Substitutions in an antibody Fv against a DUF5640 protein

The target was a DUF5640 domain-containing protein from Flavobacteriales, possibly represented here by just one domain. The site joined its N-terminal segment and helix, rich in charged and polar residues, to an acidic patch built from strands and a short helical turn.

Target sequence: MRKTENQQIEHFIKSAEIDERFVGIWSGTDHGKFFKGETNSWLVHRKADGTMTVNFKTIHSDDRVTFSEDEGIWCAVGEDYYEFRESDEKADHYTYLFLSKDSIHFIINEELKEEEPYNFIDNRVFLD

Starting Fv: VH: QITLKESGPTLVKPTQTLTLTCTVSGFSLTTKSVHWIRQPPGKALEWLGVIGGSDNKYYNAAFMSRLTITKDNSKNQVVLTMNNMDPVDTATYYCARLPTPLLRQDYWGQGTLVTVSS VL: DIQMTQSPSSLSASVGDRVTITCKASQDSGYNLAWYQQKPGKAPKLLIYDADNRATGVPDRFSGSGYGTDFTFTISSLQPEDIATYFCQQRNGGLRTFGQGTKLEIK

The predicted pose of the binder on its target:
Amino acid sequence: MRKTENQQIEHFIKSAEIDERFVGIWSGTDHGKFFKGETNSWLVHRKADGTMTVNFKTIHSDDRVTFSEDEGIWCAVGEDYYEFRESDEKADHYTYLFLSKDSIHFIINEELKEEEPYNFIDNRVFLD
Amino acid sequence: QITLKESGPTLVKPTQTLTLTCTVSGFSLTTKSVHWIRQPPGKALEWLGVIGGSDNKYYNAAFMSRLTITKDNSKNQVVLTMNNMDPVDTATYYCARLPTPLLRQDYWGQGTLVTVSS
Amino acid sequence: DIQMTQSPSSLSASVGDRVTITCKASQDSGYNLAWYQQKPGKAPKLLIYDADNRATGVPDRFSGSGYGTDFTFTISSLQPEDIATYFCQQRNGGLRTFGQGTKLEIK
């Protein structure tokens, strides 16, 4: 099922019109809630051409800090947000809610397999 | 400039293990996938498997019992290991970058012919 | 695993002819289908990605179409340099599956 869902999501992202509300640079963090021994934070750049870049910072339980980067494509349609990332060639489906024009809450859209589904808030980064 | 190049033995005896190395440049193995494909002389392309940037691996079911793909990100090397070689495994072996939603071009090594015979 | 059935296995045509090759996928593949050209002694070369988009530098006589399970590759006016074997290739996440190929010859 996930492999078939990947193909459908990738096609949908390719053909969807860009929702300009999501365009820009956003930051977020998982607050150490979802991955044992890790606190992840990121900067994501959603571009108007439907591509994106992500820079991750991970603080490990021994206080070692690592950085990584990724690339992808994204879209939003209705109440749904989709993205595909190069590093794992995996498509993901979220539902989203704008908390303000500069803050978005995302919740992973998958069958319940955990007590709390993966979720996070992206906050717009302003360059002053 | 993106390049890939296969290296390793060109002659292998039946039952031996084949090890091929793909040396890459112009992109990072930490984010990008590399595929292995082979082609027996005069026959169709056969996809063997892939290793992704996050170290995820997928193999063709027909080969997965004897196929391993590994990599060393710091050396820019992807390694194919295939156990228990047989004369029917005689083929040109390629490493390649294949299209993704973000890659709209392909890149292939020149290929290396591996002959399996006694 | 998905299977790709490509037809015909071979064909012979004259310069200027319209050539059509088909691929059928055993499962719904969306647009995730590519077409490659391979000349003797060379690695394959991408012509069409995502079913109907030409790769950079590919002449406009080459085109693709289809969605789901049925895909078509067309050469609108065959040229002498188009002698090659043509392969379709399905993508499913990181997985890839090639068709068996179509050998194209000039009469």

All structures and binding outcomes here came from prediction, and none was measured. Heavy and light chain residues carry the prefixes H: and L: and are numbered sequentially along each chain; target residues have no prefix.

In the starting model, the heavy chain covered the acidic patch around Glu71 and Glu86 to Glu89, while the light chain lay mostly against the N-terminal helix. Each candidate was made from the best design so far, the parent sequence, and compared with it.

The first candidate carried L:Y31F in CDR-L1, where the tyrosine rested against His11. The predicted outcome was no real change in binding, and the parent sequence stayed. The phenylalanine lay against Glu10, His11 and Lys14, suggesting that an aromatic ring sufficed and the hydroxyl was dispensable.

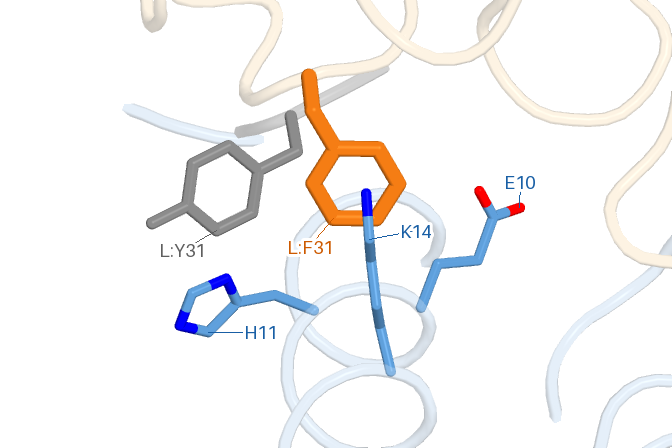
L:Y31F beside Glu10, His11 and Lys14, with the old side chain gray, the new one orange and target residues blue. Throughout, dashed lines are the polar contacts of just the one model drawn; the text goes by what most predictions agree on, which may be fewer bonds.

H:S54I changed a CDR-H2 serine that sat against Ser87 and hydrogen-bonded to its backbone. This candidate was predicted to bind far more loosely than the parent sequence. Isoleucine kept the main-chain pairing with Ser87 and touched Asp88, but lost the serine's additional hydrogen bond. A branched hydrocarbon probably suited this polar turn poorly.

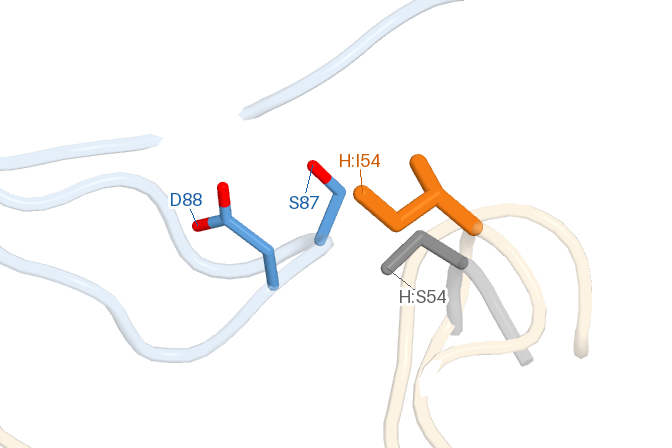
H:S54I with Ser87 and Asp88 of the target.

In CDR-H3, H:P101L replaced a proline in contact with Glu10 and Phe84. Computed affinity was about the same, and the substitution was not kept. Leucine touched the same residues, so either nonpolar side chain seemed able to fill the space.

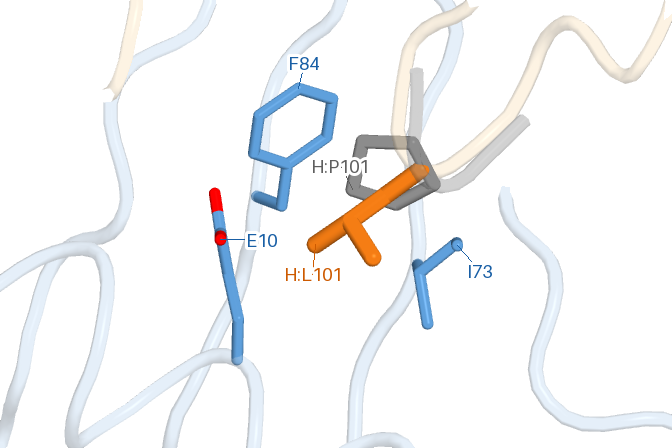
H:P101L near Glu10, Ile73 and Phe84.

L:G30N/Y31F altered neighbors in CDR-L1: the glycine had no consistent target contact, and the tyrosine leaned on His11. This variant was modelled as a stronger binder and became the parent sequence. L:Asn30 hydrogen-bonded to Lys3 and the backbone of Gln7, while L:Phe31 met Glu10 and Lys14. A salt bridge formed between L:Asp28 and Lys3, and that between L:Asp50 and Lys14 disappeared. Since L:Y31F alone had been neutral, the asparagine probably drove the gain, though it may have needed the phenylalanine beside it.

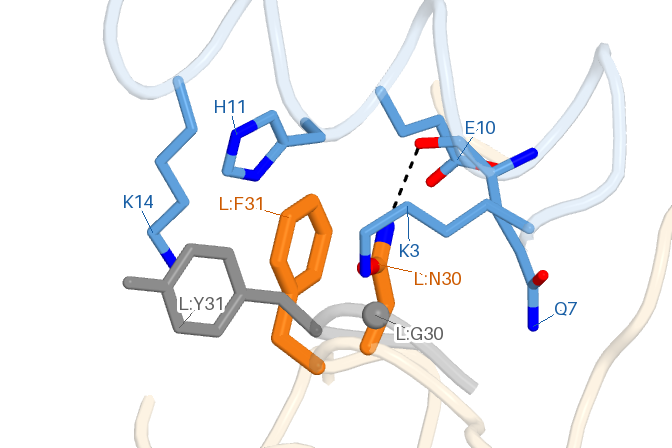
L:G30N/Y31F alongside Lys3, Gln7, Glu10, His11 and Lys14.

L:N92D put a charge on a CDR-L3 residue that hydrogen-bonded to Thr4. The result was a predicted gain in binding, and the substitution was carried forward. Aspartate retained that bond and settled against Thr4 and Gln7, while H:Tyr58 reached the backbone of Asp88. A carboxylate plausibly suited the start of the target helix, where negative charge is generally favorable.

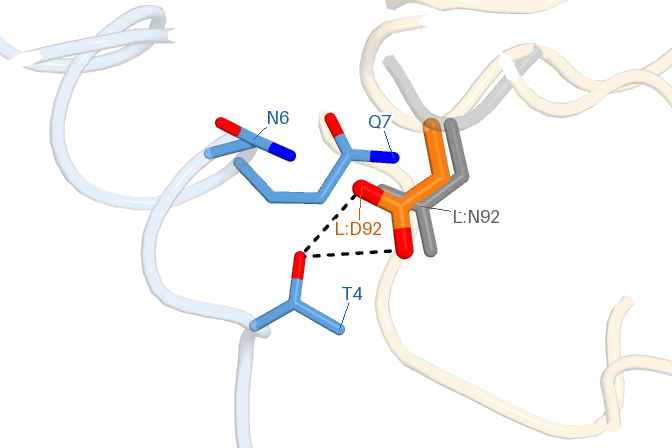
L:N92D next to Thr4, Asn6 and Gln7.

L:D92S then shortened that aspartate, which had engaged Thr4 and Gln7. The prediction was for much looser binding than the parent sequence. Serine only grazed Thr4, and a new salt bridge from H:Arg97 to Glu86 evidently did not compensate. The position appeared to need more reach than serine offered, and perhaps the charge too.

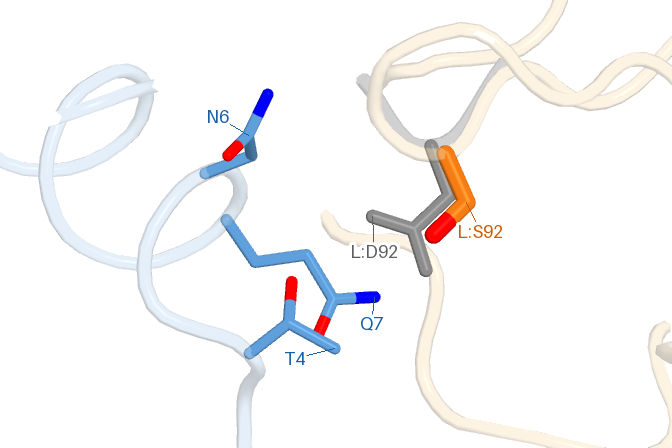
L:D92S with Thr4, Asn6 and Gln7.

H:G53Y/T100K changed a CDR-H2 glycine paired with the backbone of Ser87 and a CDR-H3 threonine hydrogen-bonded to Glu86. Predicted affinity fell sharply. The tyrosine bonded to Arg85 and the lysine formed a salt bridge with Glu89, but H:Ser54 lost its bonds to Ser87 and H:Lys32 its bridge to Glu71. The added bulk may have displaced existing contacts, although the two effects could not be separated.

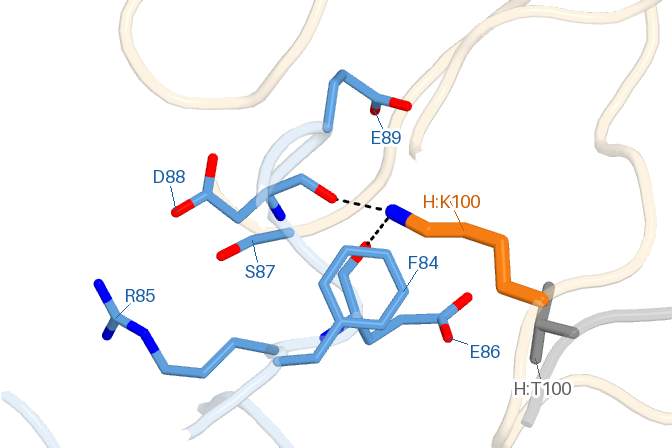
The H:T100K substitution beside the target stretch from Phe84 to Glu89.

H:K32H replaced the CDR-H1 lysine that formed the salt bridge with Glu71. The variant was computed to be a stronger binder and became the parent sequence. Histidine merely brushed Glu71, Glu86 and Ser87, so the contacts did not explain the improvement. The salt bridge was apparently not essential.

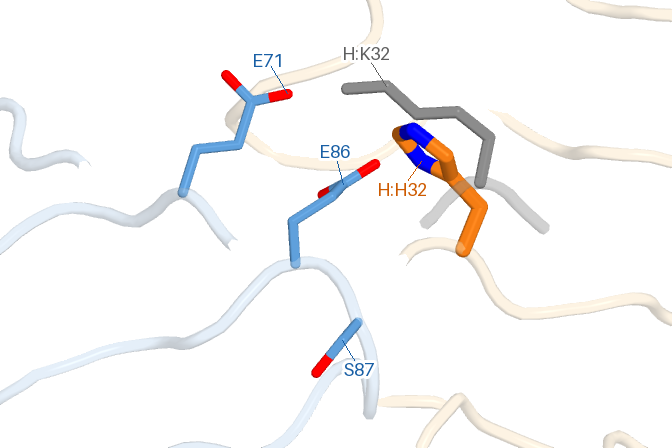
H:K32H near Glu71, Glu86 and Ser87.

In CDR-H2, H:N56I removed an asparagine that lay against Asp88 and hydrogen-bonded to its backbone. The modelled outcome was essentially unchanged binding, so asparagine stayed. Isoleucine kept the packing without the bond, and H:Thr31 gained a main-chain bond to Ser87. The lost bond may have been worth little, or been offset.

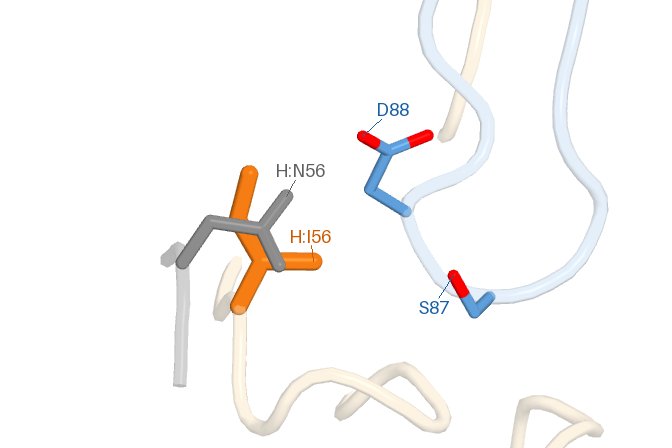
H:N56I beside Ser87 and Asp88.

L:D28P replaced the CDR-L1 aspartate that lay against Lys3 and paired with its charge. This candidate was expected to bind more loosely than the parent sequence. Proline made only glancing contact with Gln7; L:Asn30 lost hydrogen bonds to Lys3 and Gln7, and L:Asn32 its bond to Gln7. Removing the charge while constraining the backbone probably disturbed the loop's polar network.

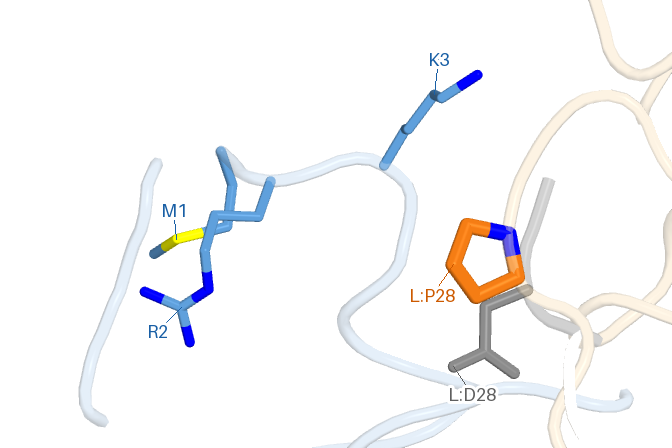
L:D28P with Met1, Arg2 and Lys3.

H:G53T added a side chain to the CDR-H2 glycine whose backbone bonded to Ser87 and Asp88. A large loss of affinity was predicted. Threonine kept the Ser87 bond and pressed against that residue, but the Asp88 bond was gone. As the earlier tyrosine-containing candidate had also hinted, this close approach probably left little room for a side chain.

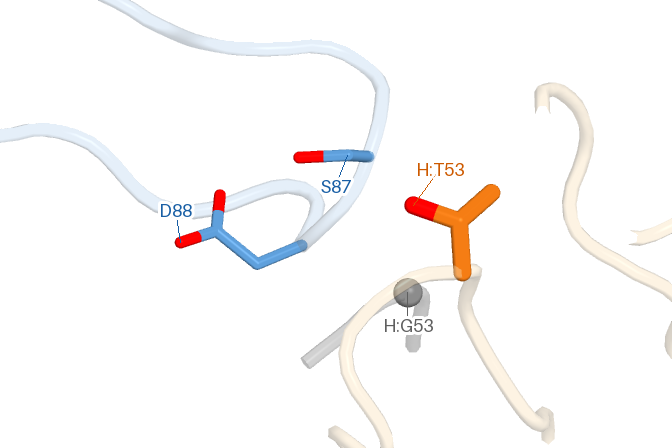
H:G53T next to Ser87 and Asp88.

L:S29H enlarged a CDR-L1 serine that scarcely reached Gln7. The variant was modelled as a weaker binder than the parent sequence. Histidine lay against Lys3, while L:Asp28 and L:Asn30 both lost their hold on that lysine. The new contact seemed to come at the expense of better ones.

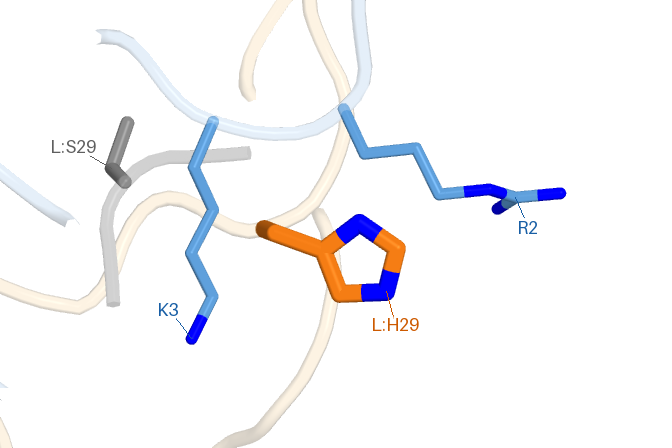
L:S29H near Arg2 and Lys3, with the old binder superimposed on the new pose.

L:D92L exchanged the CDR-L3 aspartate, by then hydrogen-bonded to Thr4 and Asn6, for a nonpolar residue of similar shape. The computed outcome was a large loss of binding. Leucine touched Thr4 and Gln7 without hydrogen bonding, and CDR-L1 lost its salt bridge to Lys3 and its asparagine bonds to Gln7. Taken with the serine result, this suggested that both length and polarity mattered.

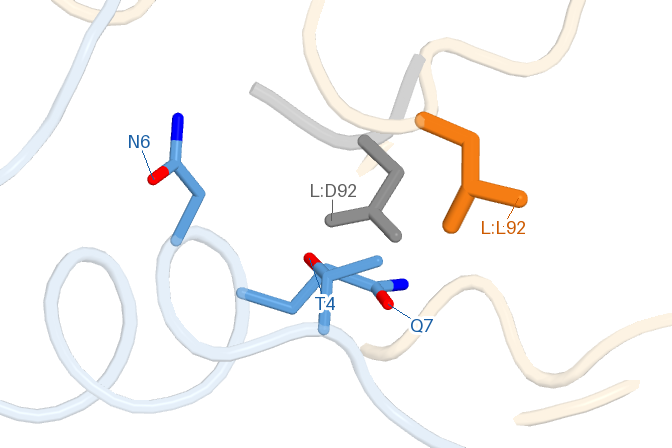
L:D92L beside Thr4, Asn6 and Gln7.

H:T30E/L:N32T changed a CDR-H1 threonine on the fringe of Ser68, Glu69 and Ser87, and a CDR-L1 asparagine bonded to Gln7 and Glu10. In predicted binding it was hard to distinguish from the parent sequence, which was retained. The glutamate hardly met the target, and L:Thr32 kept the Gln7 bond but only rested against Glu10. L:Asn30 lost hydrogen bonds while H:Leu102 gained a backbone bond to Glu86, so gains and losses may have cancelled.

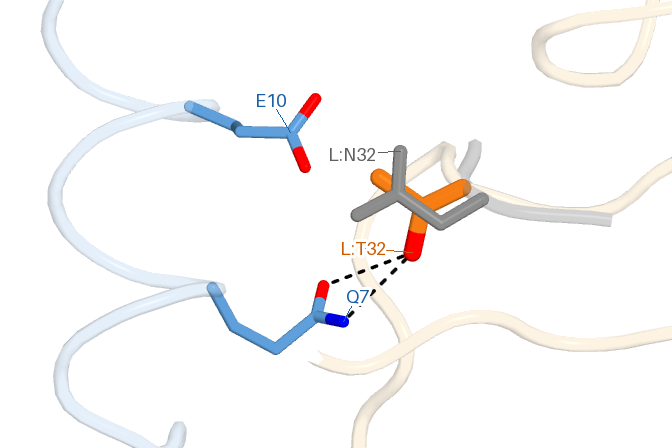
The L:N32T substitution with Gln7 and Glu10.

H:L102R replaced the CDR-H3 leucine nestled among Glu71, Gly72, Ile73, Phe84 and Glu86. Computed affinity hardly moved, and leucine stayed. Arginine preserved much of the packing, left Phe84, reached Thr51, and added a salt bridge to Glu71 and a bond to the Gly72 backbone. Those interactions may only have repaid the cost of taking a charged group out of water.

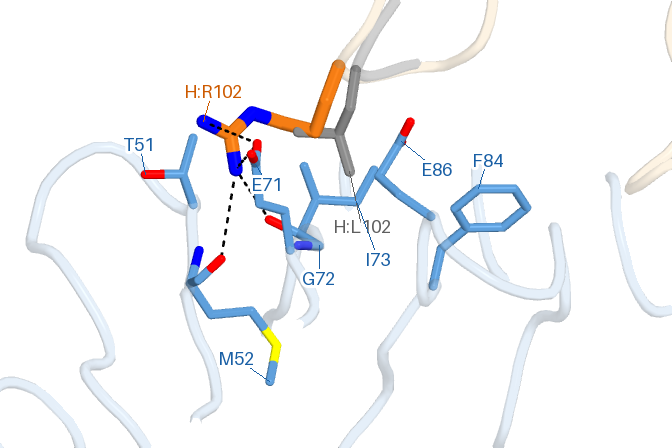
H:L102R among target residues including Thr51, Glu71, Gly72, Ile73, Phe84 and Glu86.

L:S29I returned to the CDR-L1 serine at the edge of Gln7. This variant was predicted to be a far weaker binder than the parent sequence. Isoleucine also barely reached Gln7, but L:Asn30 lost hydrogen bonds to Lys3 and Gln7. Since histidine had likewise disrupted its neighbors, the small serine probably helped maintain the loop's shape.

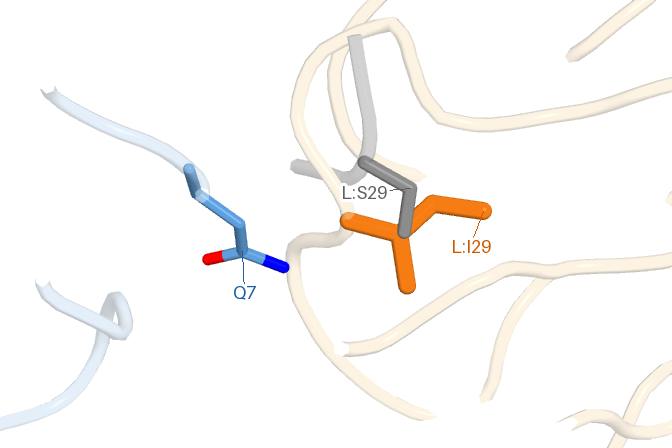
L:S29I beside Gln7.

The best design overall combined H:K32H with L:G30N/Y31F/N92D. It was predicted to bind far better than the starting Fv, with a confidently modelled interface.

Final Fv: VH: QITLKESGPTLVKPTQTLTLTCTVSGFSLTTHSVHWIRQPPGKALEWLGVIGGSDNKYYNAAFMSRLTITKDNSKNQVVLTMNNMDPVDTATYYCARLPTPLLRQDYWGQGTLVTVSS VL: DIQMTQSPSSLSASVGDRVTITCKASQDSNFNLAWYQQKPGKAPKLLIYDADNRATGVPDRFSGSGYGTDFTFTISSLQPEDIATYFCQQRDGGLRTFGQGTKLEIK

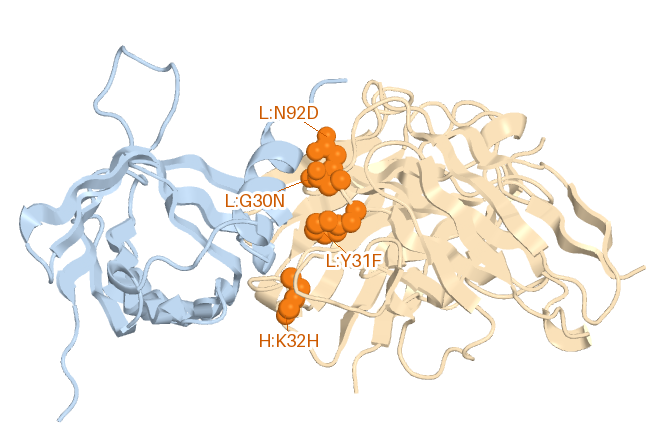
The final complex, with the target pale blue, the binder pale orange and side chains that differ from the start as orange spheres.

At the target's N-terminal end, the predictions favored a polar light chain network: L:Asp28 against Lys3, L:Asn30 reaching Lys3 and Gln7, and L:Asn32 and L:Arg91 engaging Gln7 and Glu10. L:Asp92, facing Thr4 and Asn6, was preferred to asparagine and strongly preferred to serine or leucine. Either tyrosine or phenylalanine served at L:31 in the starting background.

At the acidic patch, they favored small residues, H:Gly53 and H:Ser54, that brought the backbone close to Ser87 and Asp88. H:Thr100 bonded to Glu86, while H:Ser33, H:His35 and L:Arg96, which were never varied, held Glu89. H:Pro101 and H:Leu102 covered Ile73 and Phe84 but tolerated leucine and arginine, respectively. Histidine was preferred to lysine at H:32, and neither candidate that added positive charge improved predicted binding, despite the acidic surface. The changes to avoid, on these predictions, were bulky or branched side chains at H:53, H:54 and L:29, proline at L:28, and loss of the carboxylate at L:92.